Researcher: The target is immunity protein Imm1 from Micromonosporaceae, possibly one domain of it: MMFSAEAYFRHGHGPSPVVVHTAGDIDTLIDELLAEPRSNSLADLYIRERPLNSAGFPDHELGVGVDAARGVGGLSHLGPDGTWYTLGARSDLGEVSYSYMGNDTPFPIDSEIPLDLVRRAAKEFLTSGGRRPTCVRWQPYTPPTSTPPESYPPM

The starting minibinder is: SLRNFSKEDLERVVIRELFVELVVNGEEYEEVAELFKELKNADDDDEKEDEIIDEIIEIYDEVKKRRKQ

This is the structural model for those sequences.
Amino acid sequence: MMFSAEAYFRHGHGPSPVVVHTAGDIDTLIDELLAEPRSNSLADLYIRERPLNSAGFPDHELGVGVDAARGVGGLSHLGPDGTWYTLGARSDLGEVSYSYMGNDTPFPIDSEIPLDLVRRAAKEFLTSGGRRPTCVRWQPYTPPTSTPPESYPPM
Amino acid sequence: SLRNFSKEDLERVVIRELFVELVVNGEEYEEVAELFKELKNADDDDEKEDEIIDEIIEIYDEVKKRRKQ
Repeated sequence: MMFSAEAYFRHGHGPSPVVVHTAGDIDTLIDELLAEPRSNSLADLYIRERPLNSAGFPDHELGVGVDAARGVGGLSHLGPDGTWYTLGARSDLGEVSYSYMGNDTPFPIDSEIPLDLVRRAAKEFLTSGGRRPTCVRWQPYTPPTSTPPESYPPM
Repeated sequence: SLRNFSKEDLERVVIRELFVELVVNGEEYEEVAELFKELKNADDDDEKEDEIIDEIIEIYDEVKKRRKQ
């Protein structure tokens, strides 16, 4: 089966996302993302052919983070077994964060992979219909301890 | 500011940020999903839309505070 995806990474994409159909479209999409300002350095991809869940939302997601200046990126994948991040190199900057429409999105410090792998993994996500790509290594997201609200920092 | 986003852009930002936390708790996921349904149904009532958007943003801010712990 051939799949297509919707991609969201810039103001206005909510009502009018970028639609991708081919591996070449993935390369074009990532080239566009790399050319964006730092505030638009994370794209979310959803497979159009997959039905929405009972709440009306997708049941899968590939997050594609890029850092054009350093030639690296990172991925997040949401699927039936939770959220996973790429497992790669430790950042020289001491943190990894991408910006989704101006909203900071932290990734694990050791999630960086070369852009060639970002492209390959995004293509595999598309052709598989949204499965977690097998061409990169992954680590599970471990949520913070569910501490009561009294542990929140004051505003 | 999220207040400056279109409803559709807001939905994308909020869902991405909240899915990880809401999957863990389950029931809060349904609350956010219902708020977005209400937002779509309030399309011709600006005051109602503003109230719903404020509630969504409050949930988003609360989740972001938790993630910083």

Where do they meet?

Modeller: The binder's first helix lies across the target's strands and loops, from His11 past Asp44 and Glu61 to Tyr141. Its second helix meets target Phe57, and its third reaches target Asn103 and Asp104. Every structure and outcome here is a computer prediction, with nothing measured in a lab.

Researcher: The first candidate gives the binder histidine in place of Leu2, tyrosine in place of Phe36 and valine in place of Gln69. What happens?

Modeller: Computed binding goes down sharply, and no reliable pose emerges. These positions had little or no target contact, so the contacts don't explain it.

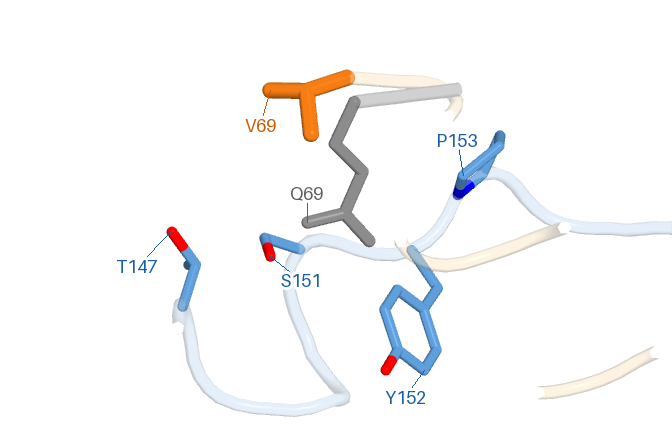
Valine replacing Gln69, overlaid on the earlier pose near target Tyr152 and Pro153, with old side chain gray, new orange and target blue. Dashes in these pictures mark polar contacts in a single prediction; the description keeps to bonds found in a majority of the models.

Researcher: Tryptophan in place of Glu11, valine in place of Arg12, arginine in place of Glu62?

Modeller: Computed binding goes down. Trp11 rests on target Phe57 and Pro58, but Val12 cannot make arginine's hydrogen bond to target Tyr8, and binder Arg16 loses its bond to target Ser76. Those losses may outweigh the added packing.

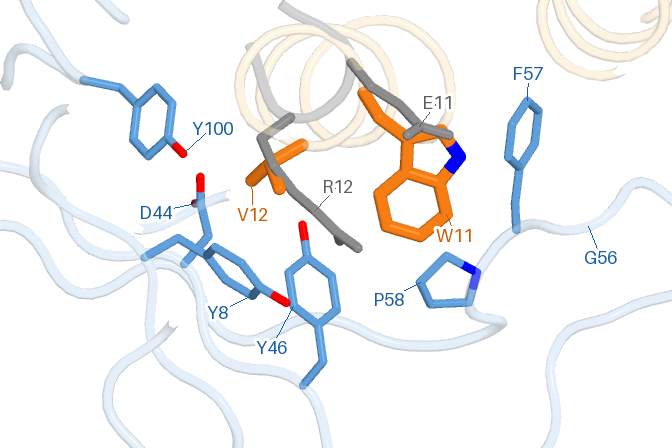
Val12 and Trp11 with target Tyr8, Phe57 and Pro58.

Researcher: What about isoleucine in place of Leu2, alanine in place of Glu17 and glutamate in place of Ala33?

Modeller: Down goes computed binding. Glu33 brings a charge against the target's nonpolar Ala55 and Phe57, while binder Tyr29 leaves Ala55. Crowding is possible, though no swap is isolated.

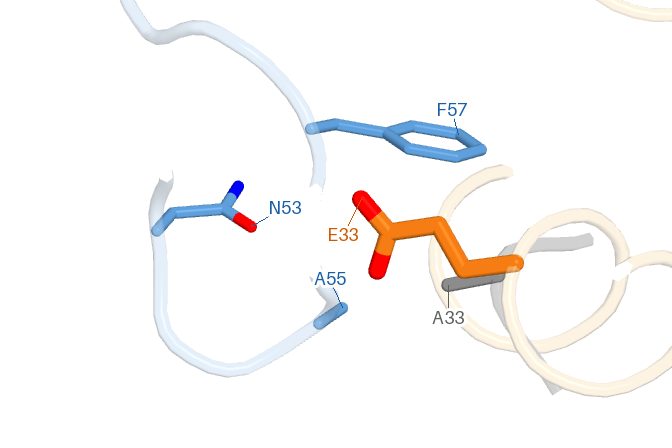
Glutamate replacing Ala33, beside target Ala55 and Phe57.

Researcher: Leucine in place of Val13, aspartate in place of Glu30, arginine in place of Lys65?

Modeller: Computed binding holds about level. Leu13 stays on target Tyr100 and trades Met101 for Asn103, suggesting room for a larger nonpolar group. The other two make no lasting contact.

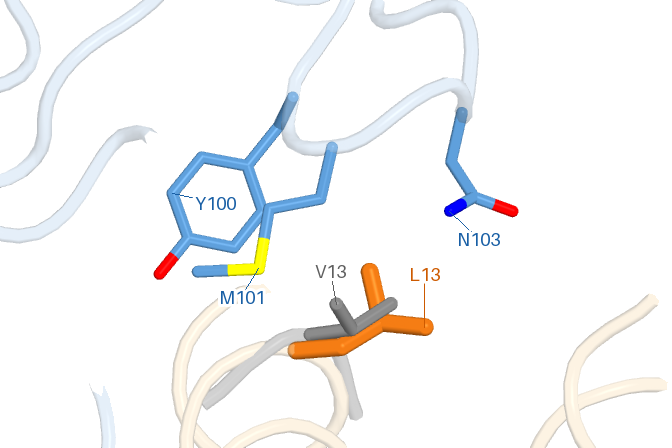
Leucine replacing Val13, with target Tyr100, Met101 and Asn103.

Researcher: And methionine in place of Phe5, isoleucine in place of Glu8 and aspartate in place of Glu11?

Modeller: Computed binding goes down steeply, leaving the pose uncertain. Phe5 covered target His11 and Met101, and Glu8 lay along target Gly14 and Pro15. Changing both may loosen this end of the interface.

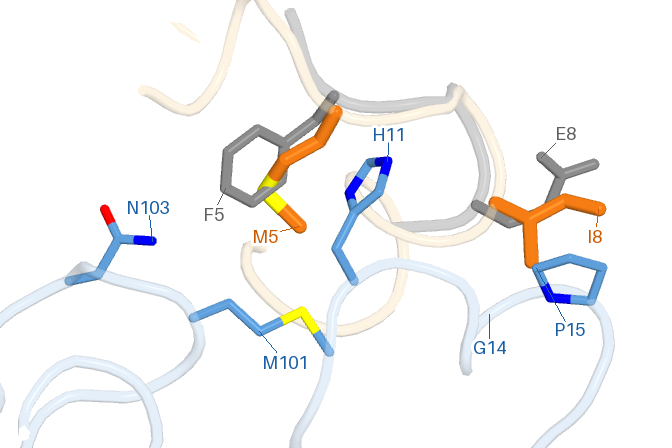
Met5 and Ile8 with target His11, Pro15 and Met101.

Researcher: Serine in place of Phe5, valine in place of Arg12, tyrosine in place of Glu17?

Modeller: There is a large drop in computed binding, with no dependable pose. Serine is probably too small to replace the ring's packing on target His11 and Met101, but three swaps share the result.

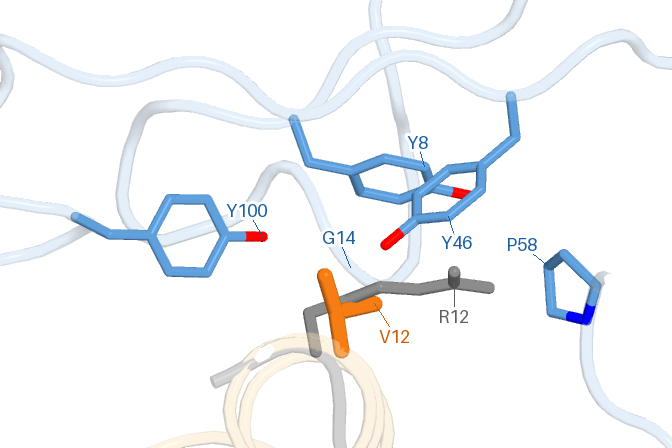
Valine replacing Arg12, near target Tyr8 and Tyr100.

Researcher: How about tyrosine in place of each of Asp9, Arg12 and Lys65?

Modeller: Computed binding goes far down, and the placement is unresolved. Asp9 hydrogen-bonded to the backbone of target Gly12 and Gly14. A bulky ring is unlikely to reproduce that close polar fit.

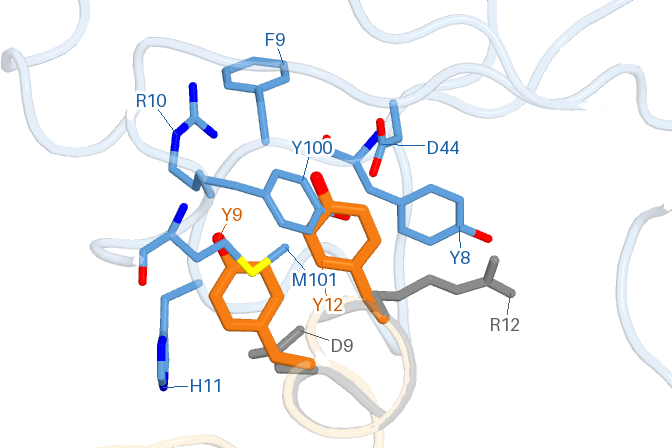
Tyr9 and Tyr12 overlaid on the earlier pose, near target Tyr8, His11 and Met101.

Researcher: Glutamine in place of Glu8, threonine in place of Arg12, tyrosine in place of Arg16?

Modeller: Computed binding goes down. Gln8 keeps its packing, and Thr12 hydrogen-bonds to target Tyr100 instead of Tyr8. Uncharged Tyr16 gives up salt bridges to target Asp44 and Glu61, plus the Ser76 bond and Tyr100 packing, which may contribute.

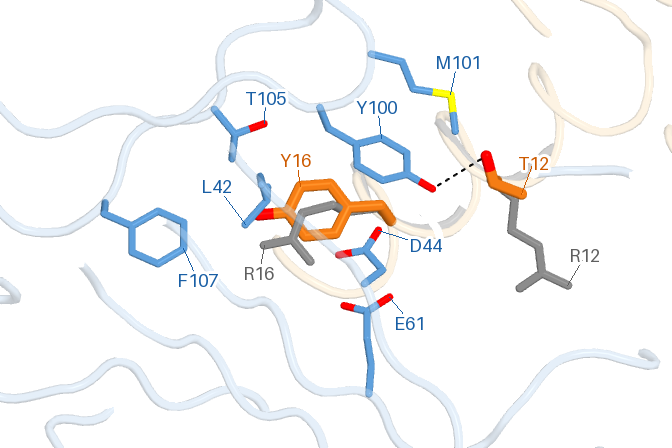
Tyr16 and Thr12 with target Asp44, Glu61 and Tyr100.

Researcher: Leucine in place of Phe5, proline in place of Lys37, glycine in place of Lys65?

Modeller: That sends computed binding down. Leu5 keeps target His11 but loses Met101. Proline and glycine also tend to destabilize helices, so the cost could lie in the binder's fold.

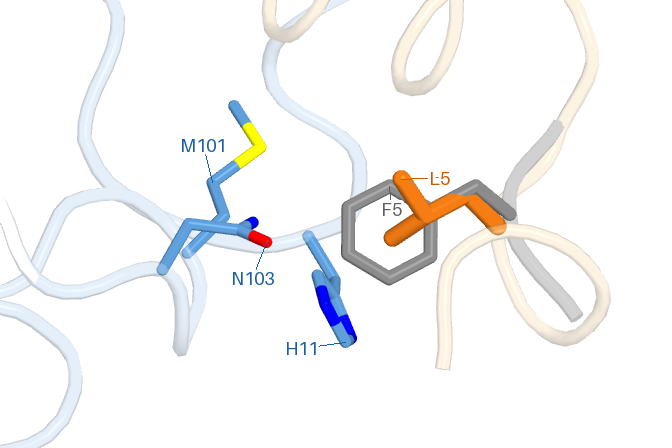
Leucine replacing Phe5, with target His11 and Met101.

Researcher: Tyrosine in place of Phe5, with leucine in place of both Ile15 and Phe19?

Modeller: Computed binding goes up. Tyr5 keeps a ring on target His11, and its hydroxyl allows hydrogen bonds to target Asn103 and the Met101 backbone. Leu15 adds target Pro58 to its Phe57 contact, while Leu19 sits on target Pro58 and Leu78. Either the polar bonds or the nonpolar fit could be responsible. All three swaps carry forward as the running best.

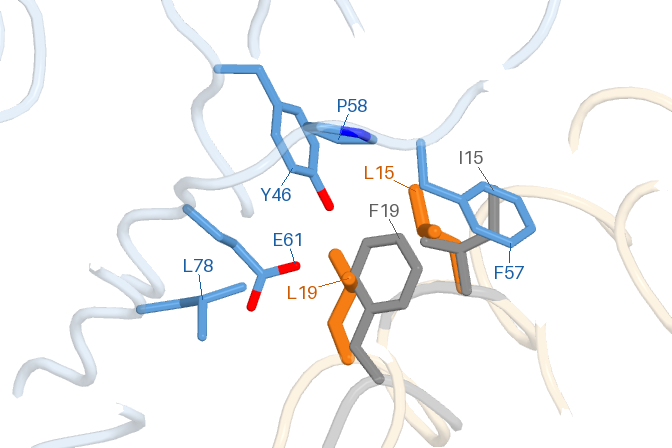
Leu19 and Leu15 with target Phe57, Pro58 and Leu78.

Researcher: On that design, valine in place of Arg12, threonine in place of Glu27 and glutamine in place of Arg66?

Modeller: Computed binding is essentially unchanged, so the running best stays. Val12 loses the hydrogen bond to target Tyr8 but nestles against Tyr8, Gly14 and Met101. That bond seems dispensable here, so valine alone may not explain the earlier drops.

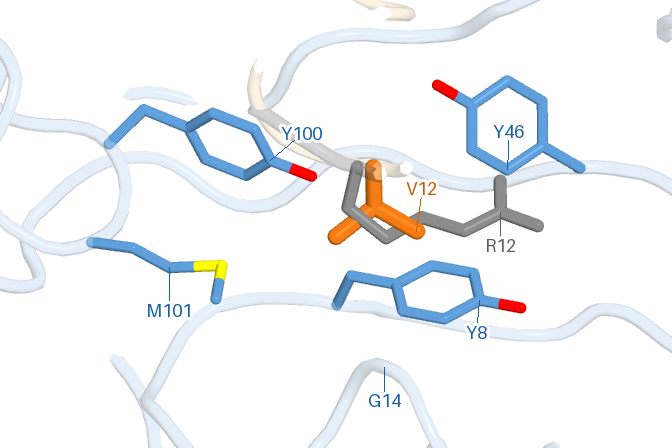
Valine replacing Arg12, among target Tyr8, Gly14 and Met101.

Researcher: Tyrosine in place of Leu2, leucine in place of Val20, aspartate in place of Glu30?

Modeller: Computed binding goes down. Val20 lay against target Tyr141, with a backbone hydrogen bond to target Thr83. Leu20 only leans on Thr83, so the longer side chain may fit less well. The other two just graze the target.

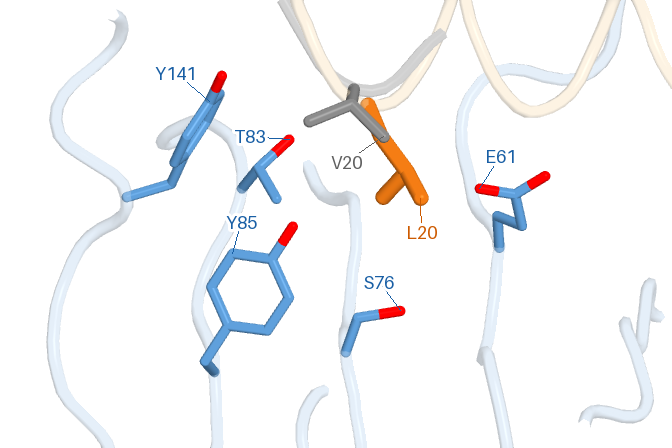
Leucine replacing Val20, with target Thr83 and Tyr141.

Researcher: Tryptophan in place of Arg16, with isoleucine in place of both Tyr29 and Arg66?

Modeller: Computed binding hardly moves, and nothing is kept. Trp16 forfeits the salt bridges but spreads over target Leu42, Asp44, Glu61, Gly63, Tyr100 and Thr105. Broad packing may compensate for charge, including the Tyr100 contact that Tyr16 lacked. Ile29 stays on target Phe57.

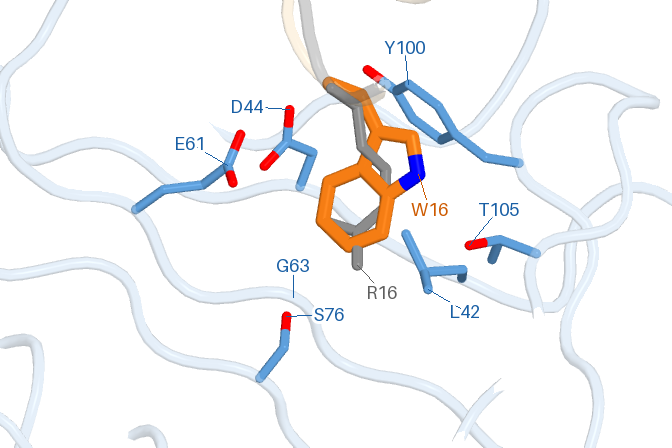
Tryptophan replacing Arg16, with target Asp44, Glu61 and Tyr100.

Researcher: Arginine in place of Glu8, glutamate in place of Asp9, valine in place of Glu31?

Modeller: Computed binding goes down. Arg8 forms a salt bridge with target Glu6, but the pose shifts. Glu9 hydrogen-bonds to target His11 and Gly12 while losing the Gly14 bond and Met101 contact. Its extra carbon may suit this loop poorly.

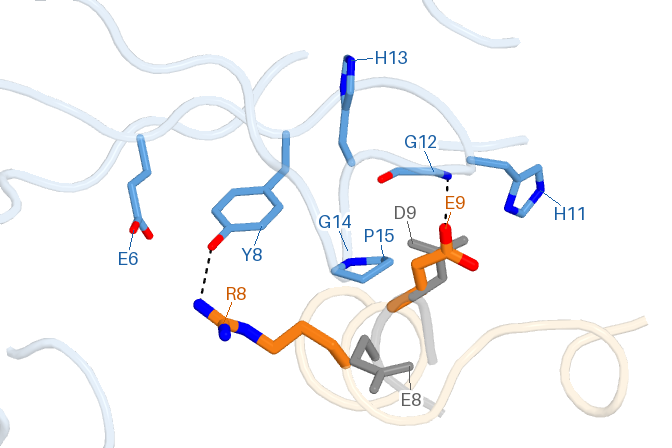
Glu9 and Arg8 with target Glu6, His11 and Gly14.

Researcher: Glutamate in place of Asp9, valine in place of Arg12, lysine in place of Glu62?

Modeller: Computed binding goes down heavily. Glu9 retains only the backbone bond to target Gly12. Val12 was tolerated on this running best and Lys62 stays clear of the target, so suspicion falls on Glu9, though the combination may matter.

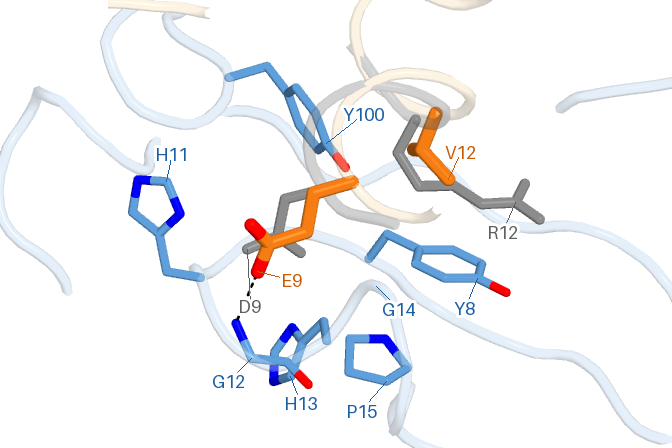
Glu9 and Val12 with target Tyr8, Gly12 and Gly14.

Researcher: Arginine in place of Val23, alanine in place of Val32, arginine in place of Lys64?

Modeller: Computed binding goes up, and all three join the running best. Lys64 had come to merely brush the target, whereas Arg64, with its broader hydrogen-bonding group, bonds to the backbone of target Asp104. Binder Glu21 and Arg67 gain packing on target Tyr141 and Pro106, respectively. Arg23 and Ala32 make only glancing contact, but the credit cannot be divided.

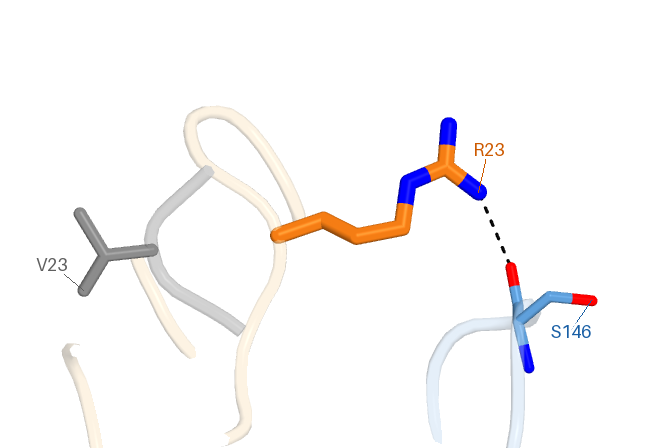
Arginine replacing Val23 near target Ser146, with the old binder overlaid on the new pose.

Researcher: Valine in place of Asp9, glutamate in place of Leu15, tyrosine in place of Glu28?

Modeller: Computed binding goes down sharply. The pose moves, with Val9 losing the bonds to the target's glycine loop and Glu15 leaving target Phe57 and Pro58. Both plausibly mismatch their surroundings: valine cannot accept side-chain hydrogen bonds, and glutamate brings charge to a nonpolar patch.

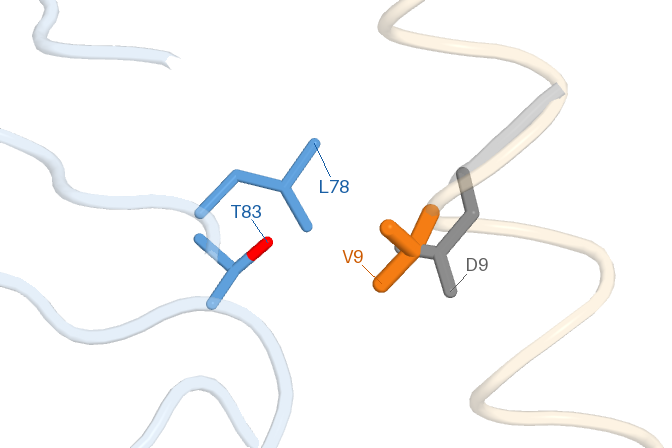
Valine replacing Asp9 near target Leu78 and Thr83, with the old binder overlaid on the new pose.

Researcher: Which design is best overall?

Modeller: The one carrying Tyr5, Leu15, Leu19, Arg23, Ala32 and Arg64. Its computed binding is far above the start's, with a confidently predicted interface: SLRNYSKEDLERVVLRELLVELRVNGEEYEEAAELFKELKNADDDDEKEDEIIDEIIEIYDEVRKRRKQ

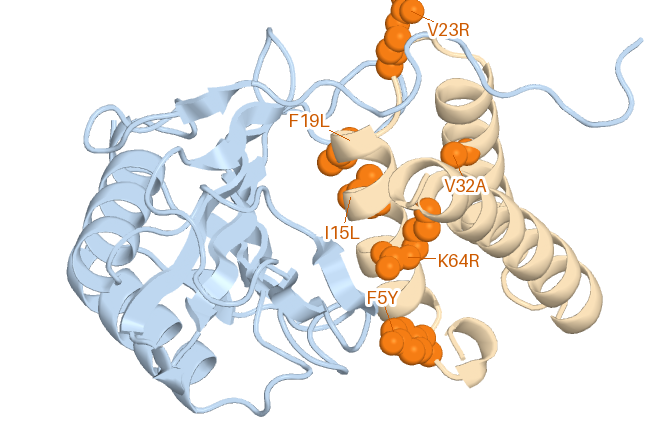
The final complex, target pale blue and binder pale orange, with changed side chains as orange spheres.

Researcher: What does this target want from a binder?

Modeller: The predictions favor tyrosine at binder position 5, against target His11, and a short aspartate at 9, bonding to the Gly12 and Gly14 backbone. They favor leucines at 15 and 19 on the target's Phe57, Pro58 and Leu78 patch, and compact valine at 20 by target Tyr141. Position 16 suits arginine paired with target Asp44 and Glu61, though tryptophan appears tolerated. Arginine at 64 reaches target Asp104, while positions 12 and 13 allow some variety.

They argue against replacing Asp9, removing the ring at 5, putting glutamate at 15 or 33, and introducing helix breakers. Because the swaps came in groups, each preference remains an inference.